Mutations in an antibody Fv modelled against ribosomal protein uS9

The starting design was an antibody Fv, made of a VH and a VL chain, modelled against small ribosomal subunit protein uS9. Nothing was measured in the laboratory; every structure and outcome was computed. Residues are numbered sequentially along each chain.

Target: MAENQYYGTGRRKSSAARVFIKPGNGKIVINQRSLEQYFGRETARMVVRQPLELVDMVEKLDLYITVKGGGISGQAGAIRHGITRALMEYDESLRGELRKAGFVTRDARQVERKKVGLRKARRRPQFSKR

Starting design: VH: EVKLVESGGGLVKPGGSLKLSCAASGFSVSNYKMSWIRQTPEKRLEWVATISRWLGLTYYPDSVKGRFTISKDNARNTLYLQMSSLRSGDTALYYCTRSREGYNALDVWGQGTTVTVSS VL: DVLMTQTPLSLPVSLGDQASISCRSSQSSQNKNLNNFLEWYLQKPGQSPKLLIYKTSNRFSGVPDRFSGSGSGTDFTLKISRVEAEDLGVYYCFQSLRIPKTFGSGTKLEIK

Folding the sequences together gives this model.
């Protein structure tokens, strides 16, 4: 359990992020740089922190992130999306708060992953993980 | 010198409201996770509220959720606890606290302000 | 909720004795990072609580080396190697990993 990692991917515009989390002390590494080194813009750093602060996990996890494509705002959004998905893998009970805040995006195949209670309206749902 | 000074405590009837203040000096409240801790007459310590450093998000135990609101005023360097629908079980000495940067440990405590809820 | 159970509730000692205070958490499988968020506080008579130990075993600034913390999993211990008069008061353990954050019930250290 102590060495377990949890994984999530995220996308925003043309940006894609891969996020690994494990129990720790609040370390955030993006493309082998610290959060402050990677994003000079405060607003981008705050976007990255949003899901962690929402669920009070900023100082409780270490994050290792790779991100590619797009610009600063797209990359920060992709990272936030990936962090959100990794958090839900870490602790499913966090899903409700993360969803209420709008950090969970639709997967391209979300409806097809659930076979119970299908709704007719979706032939091609939008999903972010897979 | 890092210091926290609480005020605003007093006697209030059940169902009443009260707003506690905590003046900080020697540091900026905007840079730290801040919390309220209370101590009951039986000397038990209870966590009451936390406000996060970066986004100002708030957290409460179920026993006070919906009745208490933590907030801060960065310009006045002051932390607040707005309490409503007070009950006899809310009678306590209320402490303002600061979390150590990078940790949750409460490294600075005020002297507290007493709230008594009695009919 | 994570329940923190302290034993003993009262600990009478003579000056110079070793004292040992236990703190046990109620949820082991979900608390894998608890060591990093387990603290000890001392409240001396008439004073506010003060931080003694953080991260299970790290002494806070100004805390004498006769205080030591240890433990893992669900079981944590605070030891005082040679009790002095200034050590009297109530000791609380605290977990800040899980919401709601919870204190132990306290252990009163007093001279017999």
């Amino acid at each position: 359990m102590a060495e377990n990692q949890y994984y999530g991917t995220g996308r925003r515009k043309s940006s894609a992020a891969r996020v690994f989390i494990k129990p720790g002390n609040g370390k955030i590494v993006i493309n082998q740089r610290s959060l402050e080194q990677y994003f000079g813009r405060e607003t981008a750093r705050m976007v990255v922190r949003q899901p962690l602060e929402l669920v009070d996990m900023v100082e409780k996890l270490d994050l290792y992130i790779t991100v590619k494509g797009g610009g600063i705002s797209g990359q920060a959004g992709a990272i936030r999306h990936g962090i959100t998905r990794a958090l839900m893998e870490y602790d499913e009970s966090l899903r409700g708060e993360l969803r209420k805040a709008g950090f969970v995006t639709r997967d391209a195949r979300q409806v097809e992953r659930k076979k119970v209670g299908l709704r007719k309206a979706r032939r091609r749902p939008q999903f972010s993980k897979r | 010198e890092v210091k926290l000074v609480e005020s605003g405590g007093g006697l209030v009837k059940p169902g009443g409201s009260l707003k506690l203040s905590c003046a900080a000096s020697g540091f900026s409240v905007s840079n730290y996770k801040m919390s309220w801790i209370r101590q009951t007459p039986e000397k038990r310590l209870e966590w009451v509220a936390t406000i996060s450093r970066w986004l100002g998000l708030t957290y409460y135990p179920d026993s006070v959720k919906g009745r208490f609101t933590i907030s801060k005023d960065n310009a006045r360097n002051t932390l607040y606890l707005q309490m409503s629908s007070l009950r006899s079980g809310d009678t306590a000495l209320y402490y303002c606290t600061r979390s150590r940067e990078g940790y949750n440990a409460l490294d600075v405590w005020g002297q507290g302000t007493t709230v008594t809820v009695s009919s | 909720d994570v329940l923190m159970t302290q034993t003993p509730l009262s600990l009478p000692v003579s000056l110079g004795d070793q004292a040992s205070i236990s703190c046990r958490s109620s949820q082991s499988s979900q608390n894998k990072n608890l060591n990093n968020f387990l603290e000890w506080y001392l409240q001396k008579p008439g004073q506010s609580p003060k931080l003694l130990i953080y991260k299970t075993s790290n002494r806070f600034s100004g805390v004498p080396d006769r205080f030591s913390g240890s433990g893992s999993g669900t079981d944590f211990t605070l030891k005082i190697s040679r009790v002095e008069a200034e050590d009297l008061g109530v000791y609380y353990c605290f977990q800040s990993l899980r919401i709601p954050k919870t204190f132990g019930s306290g252990t009163k250290l007093e001279i017999k």

The Fv sat across a target helix and the acidic loop that follows it. In CDR-H2, VH Ser52, Trp54, Leu55, Leu57 and Tyr59 surrounded target Glu53, combining hydrogen bonds with nonpolar contact. VH Lys33 formed salt bridges with target Asp56 and Glu59, and VH Asn104 hydrogen-bonded to the latter. VL Phe37 and Leu97 lay against target Lys60, CDR-L1 reached target Tyr6, Pro23 and Gly24, and VL Arg98 paired with target Asp91.

Step 1. VH E101P and VL I99R together increased predicted affinity. VH position 101, in CDR-H3, had no lasting contact with the target as either Glu or Pro. In CDR-L3, VL Ile99 had grazed target Asp56, and Arg99 brushed target Val55, Asp56 and Glu97. The pose shifted, and VL Asn33 lost its hydrogen bond to the backbone of target Lys60. Such light contacts did not explain the gain, although removing an acid and adding a base plausibly suited this acidic surface. Both mutations entered the running best.

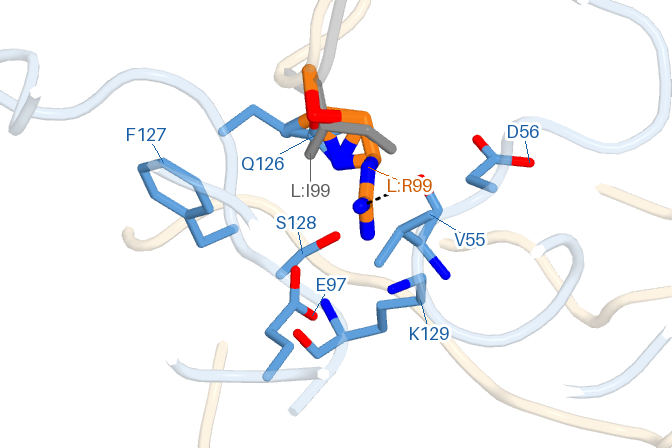
VL I99R near target Val55, Asp56 and Glu97, with the old binder laid onto the new pose; in close-ups the old side chain is gray, the new one orange and target residues blue. Throughout, dashed lines are the polar contacts of just the one model drawn; a bond that most other predictions lack is treated as absent in the text.

Step 2. With VH G56N and VH Y59D, both in CDR-H2, the design ranked far worse than the running best. VH Gly56 had only skimmed target Glu53, whereas VH Tyr59 had hydrogen-bonded to that residue's backbone and rested against target Asp56. The variant could not be placed reliably, so its contacts were unknown. An aspartate beside these target acids may have been repelled, or the loop may have needed the flexibility of glycine.

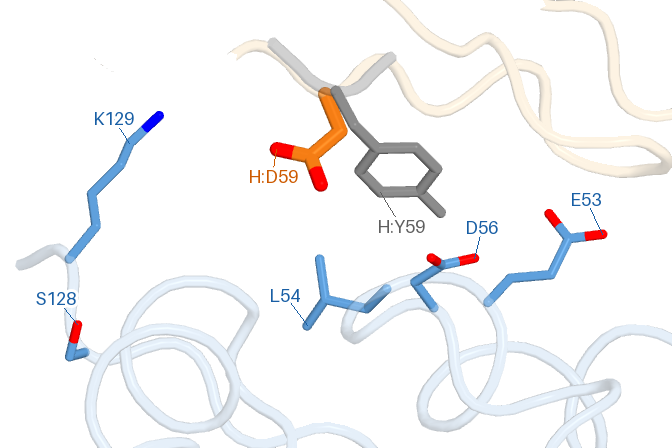
VH Y59D beside target Glu53, Leu54 and Asp56.

Step 3. Pairing VH Y59D with VL R99Y caused a large decrease in predicted affinity. Again no dependable pose emerged. The variant gave up the VH Tyr59 ring and the positive charge of VL Arg99, both near target Asp56. The recurrence of Y59D cast suspicion on that aspartate, but it was never tested alone.

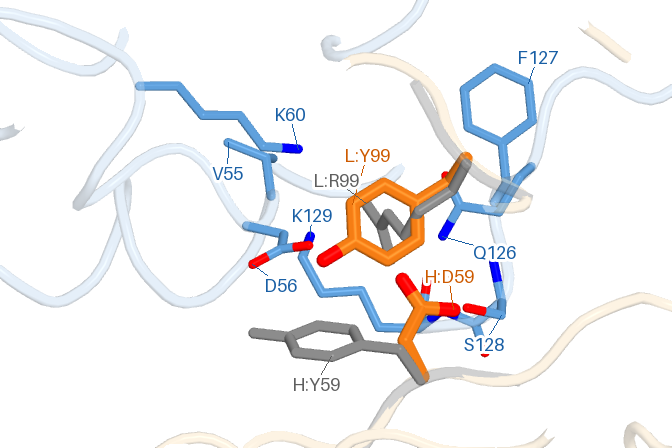
VL R99Y and VH Y59D near target Val55, Asp56 and Lys60, with the variant laid onto the earlier design's pose.

Step 4. The CDR-L3 mutations VL R99S and VL K101D ranked far worse. VL Arg99 and Lys101 had each made slight contact with target Asp56, and the variant's position on the target was uncertain. Exchanging these bases for a neutral residue and an acid probably turned attraction into repulsion, since charges act even without close contact.

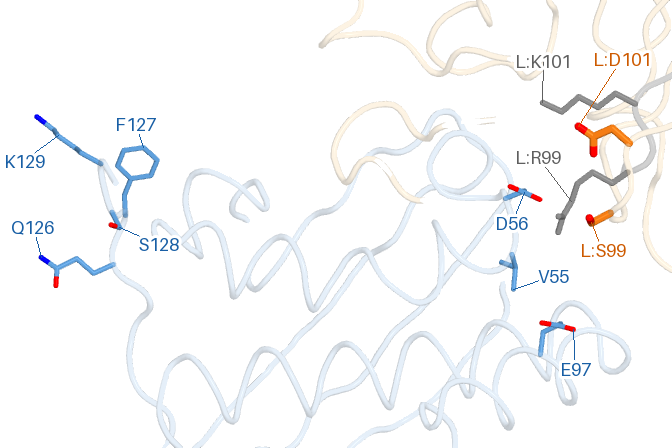
VL R99S and K101D near target Val55, Asp56 and Glu97.

Step 5. VH Y59L with VL Q30W left predicted affinity about unchanged. VH Leu59 still leaned on target Asp56 but could not make the tyrosine's hydrogen bond to the Glu53 backbone, while VH Ser52 gained contact with target Glu53. VL position 30, in CDR-L1, did not engage the target before or after. The tyrosine's hydrogen bond therefore seemed dispensable in this setting. Neither mutation was kept.

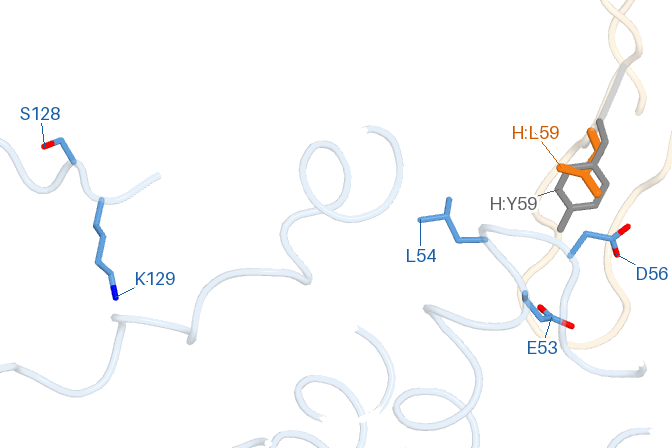
VH Y59L beside target Glu53, Leu54 and Asp56.

Step 6. Predicted affinity increased greatly with VL N33G and VL T56V. In CDR-L1, VL Asn33 had lain against target Pro23, whereas Gly33 only brushed target Asn4, Tyr6 and Pro23. VL position 56, in CDR-L2, had no persistent target contact as Thr or Val. The pose shifted, and VL Leu34 came to rest against target Tyr90. Replacing the asparagine may have let CDR-L1 settle onto this nonpolar patch, though an indirect effect of T56V could not be excluded. Both mutations were carried forward.

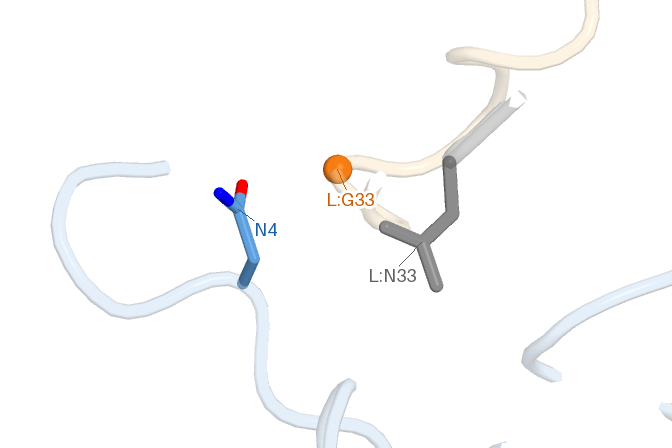
VL N33G near target Asn4, with the old binder laid onto the new pose.

Step 7. The variant carrying VH Y59W and VH G102Q ranked far worse. VH Trp59 traded the hydrogen bond to the target Glu53 backbone for contact with Glu53 and Leu54 and a hydrogen bond to Glu97. In CDR-H3, VH Gly102 had grazed target Asn25 and Glu59, and Gln102 grazed only Glu59. VH Lys33 lost its salt bridge to target Glu59, which passed to VH Arg53, while Arg53 lost its backbone hydrogen bond to target Glu53. VH Asn104 also parted from Glu59. Despite new contacts from VH Trp54 and VL Asn31, the added bulk apparently disturbed a better arrangement.

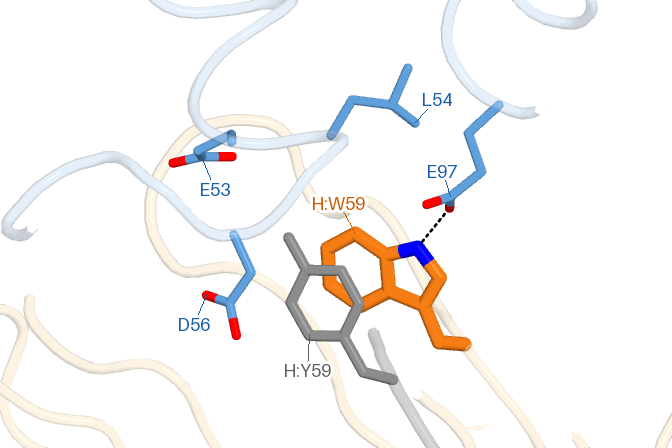
VH Y59W among target Glu53, Leu54, Asp56 and Glu97.

Step 8. VH S52R combined with VL R99W sharply decreased predicted affinity. In the running best, VH Ser52 hydrogen-bonded to target Glu53, and VL Arg99 by now formed a salt bridge with target Glu97. The variant had no trustworthy pose. Tryptophan could not replace that salt bridge, and arginine, though opposite in charge to Glu53, may have been too long for the serine's place.

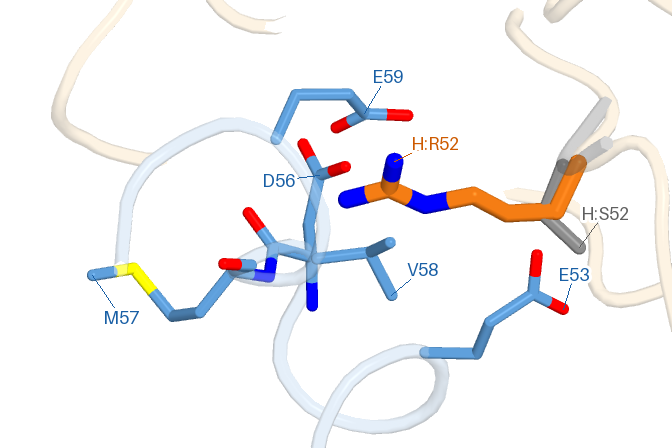
VH S52R near target Glu53, Asp56 and Glu59, with the variant laid onto the earlier design's pose.

Step 9. After VH L55N and VH N104W, the design ranked far worse. VH Leu55 had covered Met46, Gln50 and Glu53 on the target helix, with a backbone hydrogen bond to Glu53, and VH Asn104 had lain against target Glu59. No convincing complex was predicted. Asparagine would offer the helix less nonpolar surface, and tryptophan might have crowded Glu59.

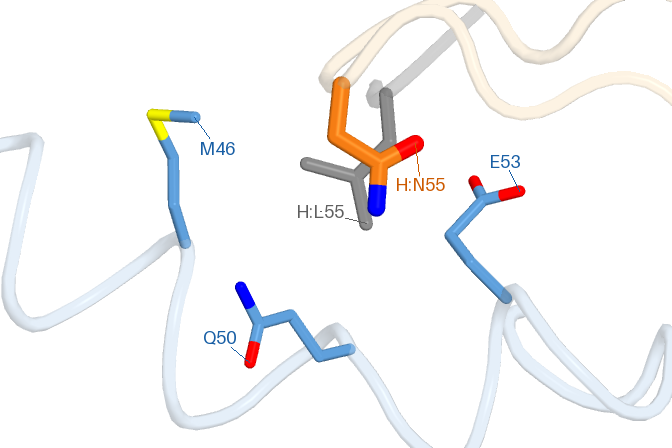
VH L55N beside target Met46, Gln50 and Glu53.

Step 10. VH R53T with VL L97D brought a steep decrease in predicted affinity. VH Thr53 merely grazed target Glu53, where Arg53 had made a backbone hydrogen bond. VL Asp97 kept the backbone hydrogen bond to target Lys60 but lost the leucine's contact with target Met57. New contacts from VH Trp54 to target Val58 and from VL Leu34 to target Lys60 did not compensate. Either loss could have mattered, as could the more negative charge facing an acidic site.

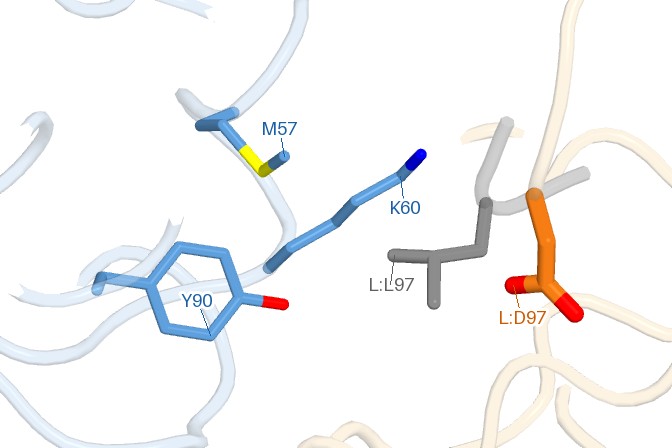
VL L97D near target Met57, Lys60 and Tyr90.

Step 11. VH L55N together with VL F37Y ranked far worse. The binder could not be positioned with any certainty. VL Phe37, in CDR-L1, had rested against target Lys60, and an added hydroxyl might have fitted poorly there. However, losing the VH Leu55 contact with the target helix, as in step 9, could have sufficed.

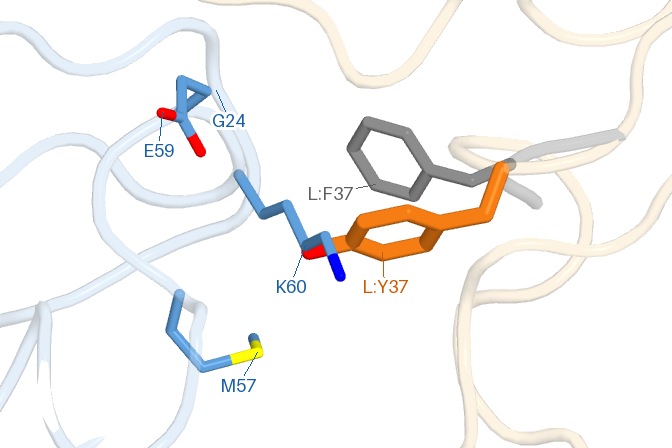
VL F37Y near target Gly24, Met57, Glu59 and Lys60, with the variant laid onto the earlier design's pose.

Step 12. Predicted affinity decreased heavily for VH L55N with VL N35A. The pose was once more unresolved. VL Asn35 had only skimmed target Pro23, so alanine removed little direct contact. The same result with different partner mutations pointed to L55N as the likely cause, suggesting that the patch around target Met46 preferred a hydrophobic side chain.

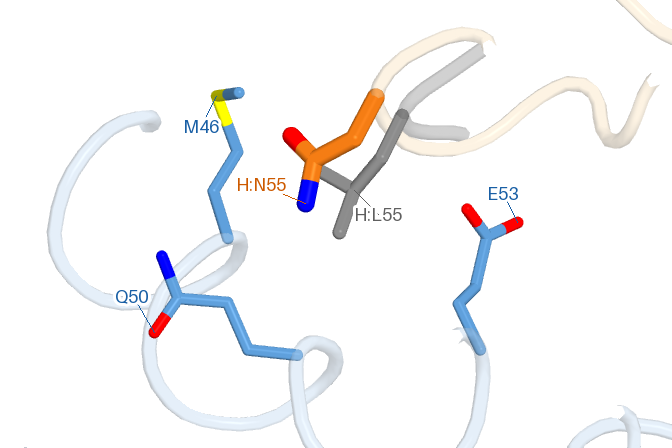
VH L55N beside target Met46, Gln50 and Glu53, with the variant laid onto the earlier design's pose.

Step 13. VH Y59M and VL S96F ranked worse. VH Met59 touched target Asp56 but lacked the hydrogen bond to the Glu53 backbone. In CDR-L3, VL Phe96 retained the serine's backbone hydrogen bond to target Lys60 and added side-chain contact with it. VL Arg98 and Arg99 gained contacts with target Ser93 and Val55, respectively, while VH Asn104 lost touch with target Glu59. Because leucine had been tolerated at VH position 59, the missing hydrogen bond was a doubtful explanation, and the contacts offered no clear alternative.

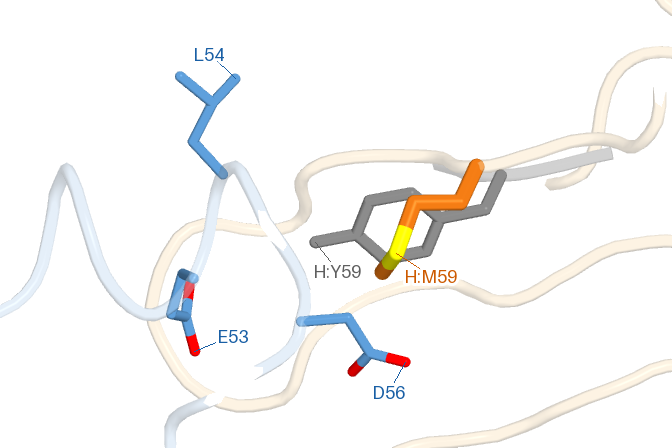
VH Y59M beside target Glu53, Leu54 and Asp56.

Step 14. Introducing VH L57I and VH N104D increased predicted affinity. VH Ile57 stayed against target Glu53 but gave up the leucine's contact with Leu54. VH Asp104 preserved the asparagine's contact with target Glu59 and formed a salt bridge with target Lys60. VH Tyr59 gained contact with target Asp56, and VL Leu97 with target Lys60. The new bridge may have outweighed the repulsion expected from Asp104 lying near target Asp56 and Glu59, and from VH Lys33 now approaching target Lys60. The separate contributions were unknown, and both mutations joined the running best.

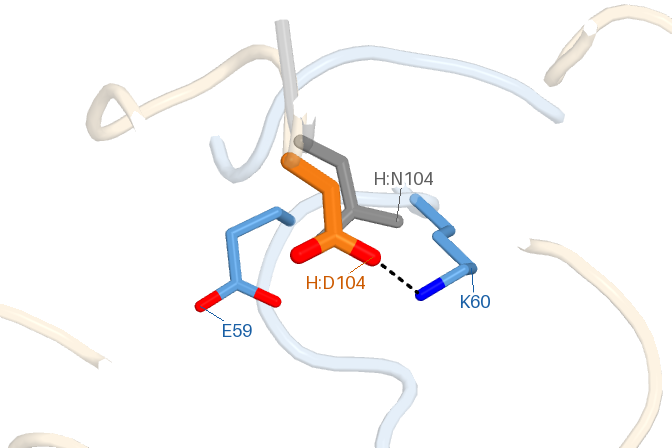
VH N104D beside target Glu59 and Lys60.

Step 15. With VL G33Y and VL L34I, the design ranked about the same. VL Tyr33 lay against target Pro23 and Tyr90, where glycine had made only glancing contacts. VL Ile34 lost the leucine's hold on target Pro23, Leu61 and Tyr90, and VL Lys32 also left Tyr90. The tyrosine seemed to take over the nonpolar patch from its neighbour, which suggested that covering the patch mattered more than having glycine at position 33. Neither mutation was retained.

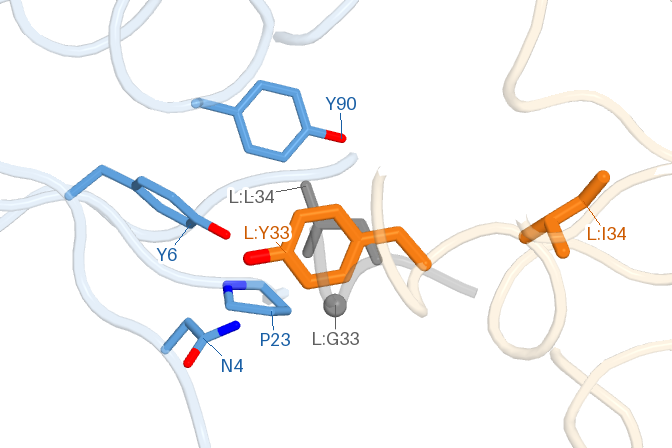
VL G33Y and L34I near target Asn4, Tyr6, Pro23 and Tyr90, with the old binder laid onto the new pose.

The best design overall came from step 14. It carried VH L57I, E101P and N104D with VL N33G, T56V and I99R, ranked far better than the start, and had a confidently predicted interface.

Final design: VH: EVKLVESGGGLVKPGGSLKLSCAASGFSVSNYKMSWIRQTPEKRLEWVATISRWLGITYYPDSVKGRFTISKDNARNTLYLQMSSLRSGDTALYYCTRSRPGYDALDVWGQGTTVTVSS VL: DVLMTQTPLSLPVSLGDQASISCRSSQSSQNKGLNNFLEWYLQKPGQSPKLLIYKVSNRFSGVPDRFSGSGSGTDFTLKISRVEAEDLGVYYCFQSLRRPKTFGSGTKLEIK

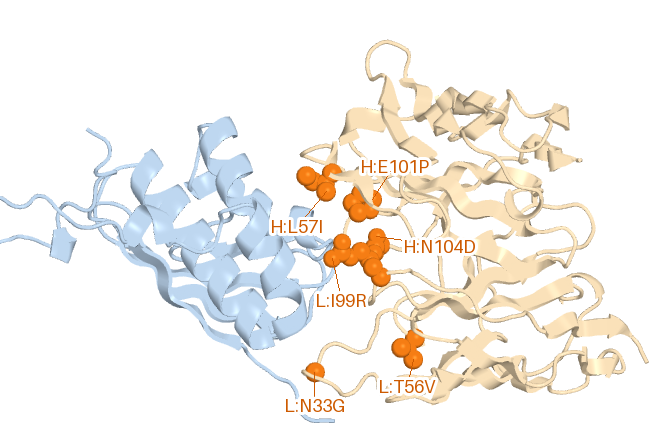
The whole final complex, with the target pale blue, the binder pale orange and side chains that differ from the start shown as orange spheres.

Mutations were always paired, so preferences at single positions remained inferences. On the target helix, the predictions favored a CDR-H2 that enclosed Glu53, with small, polar VH Ser52, the backbone hydrogen bonds of VH Arg53, Trp54 and Leu55, and a hydrophobic side chain at VH position 55 reaching target Met46. Tyrosine or leucine served at VH position 59.

The predictions also favored bases opposite the target's acids: VH Lys33 at Asp56 and Glu59, VL Lys101 at Asp56, VL Arg98 at Asp91 and VL Arg99 at Glu97. An acid was accommodated at VH position 104, where it could reach target Lys60. Nonpolar contact completed the interface, with VL Phe37 and Leu97 around target Lys60 and Met57, and VL Leu34, or alternatively Tyr33, on target Pro23 and Tyr90. Disfavored variants included those with an acid at VH position 59 or VL positions 97 or 101, asparagine at VH position 55, loss of VL Arg99, or much bulkier residues at VH positions 52, 102 or 104.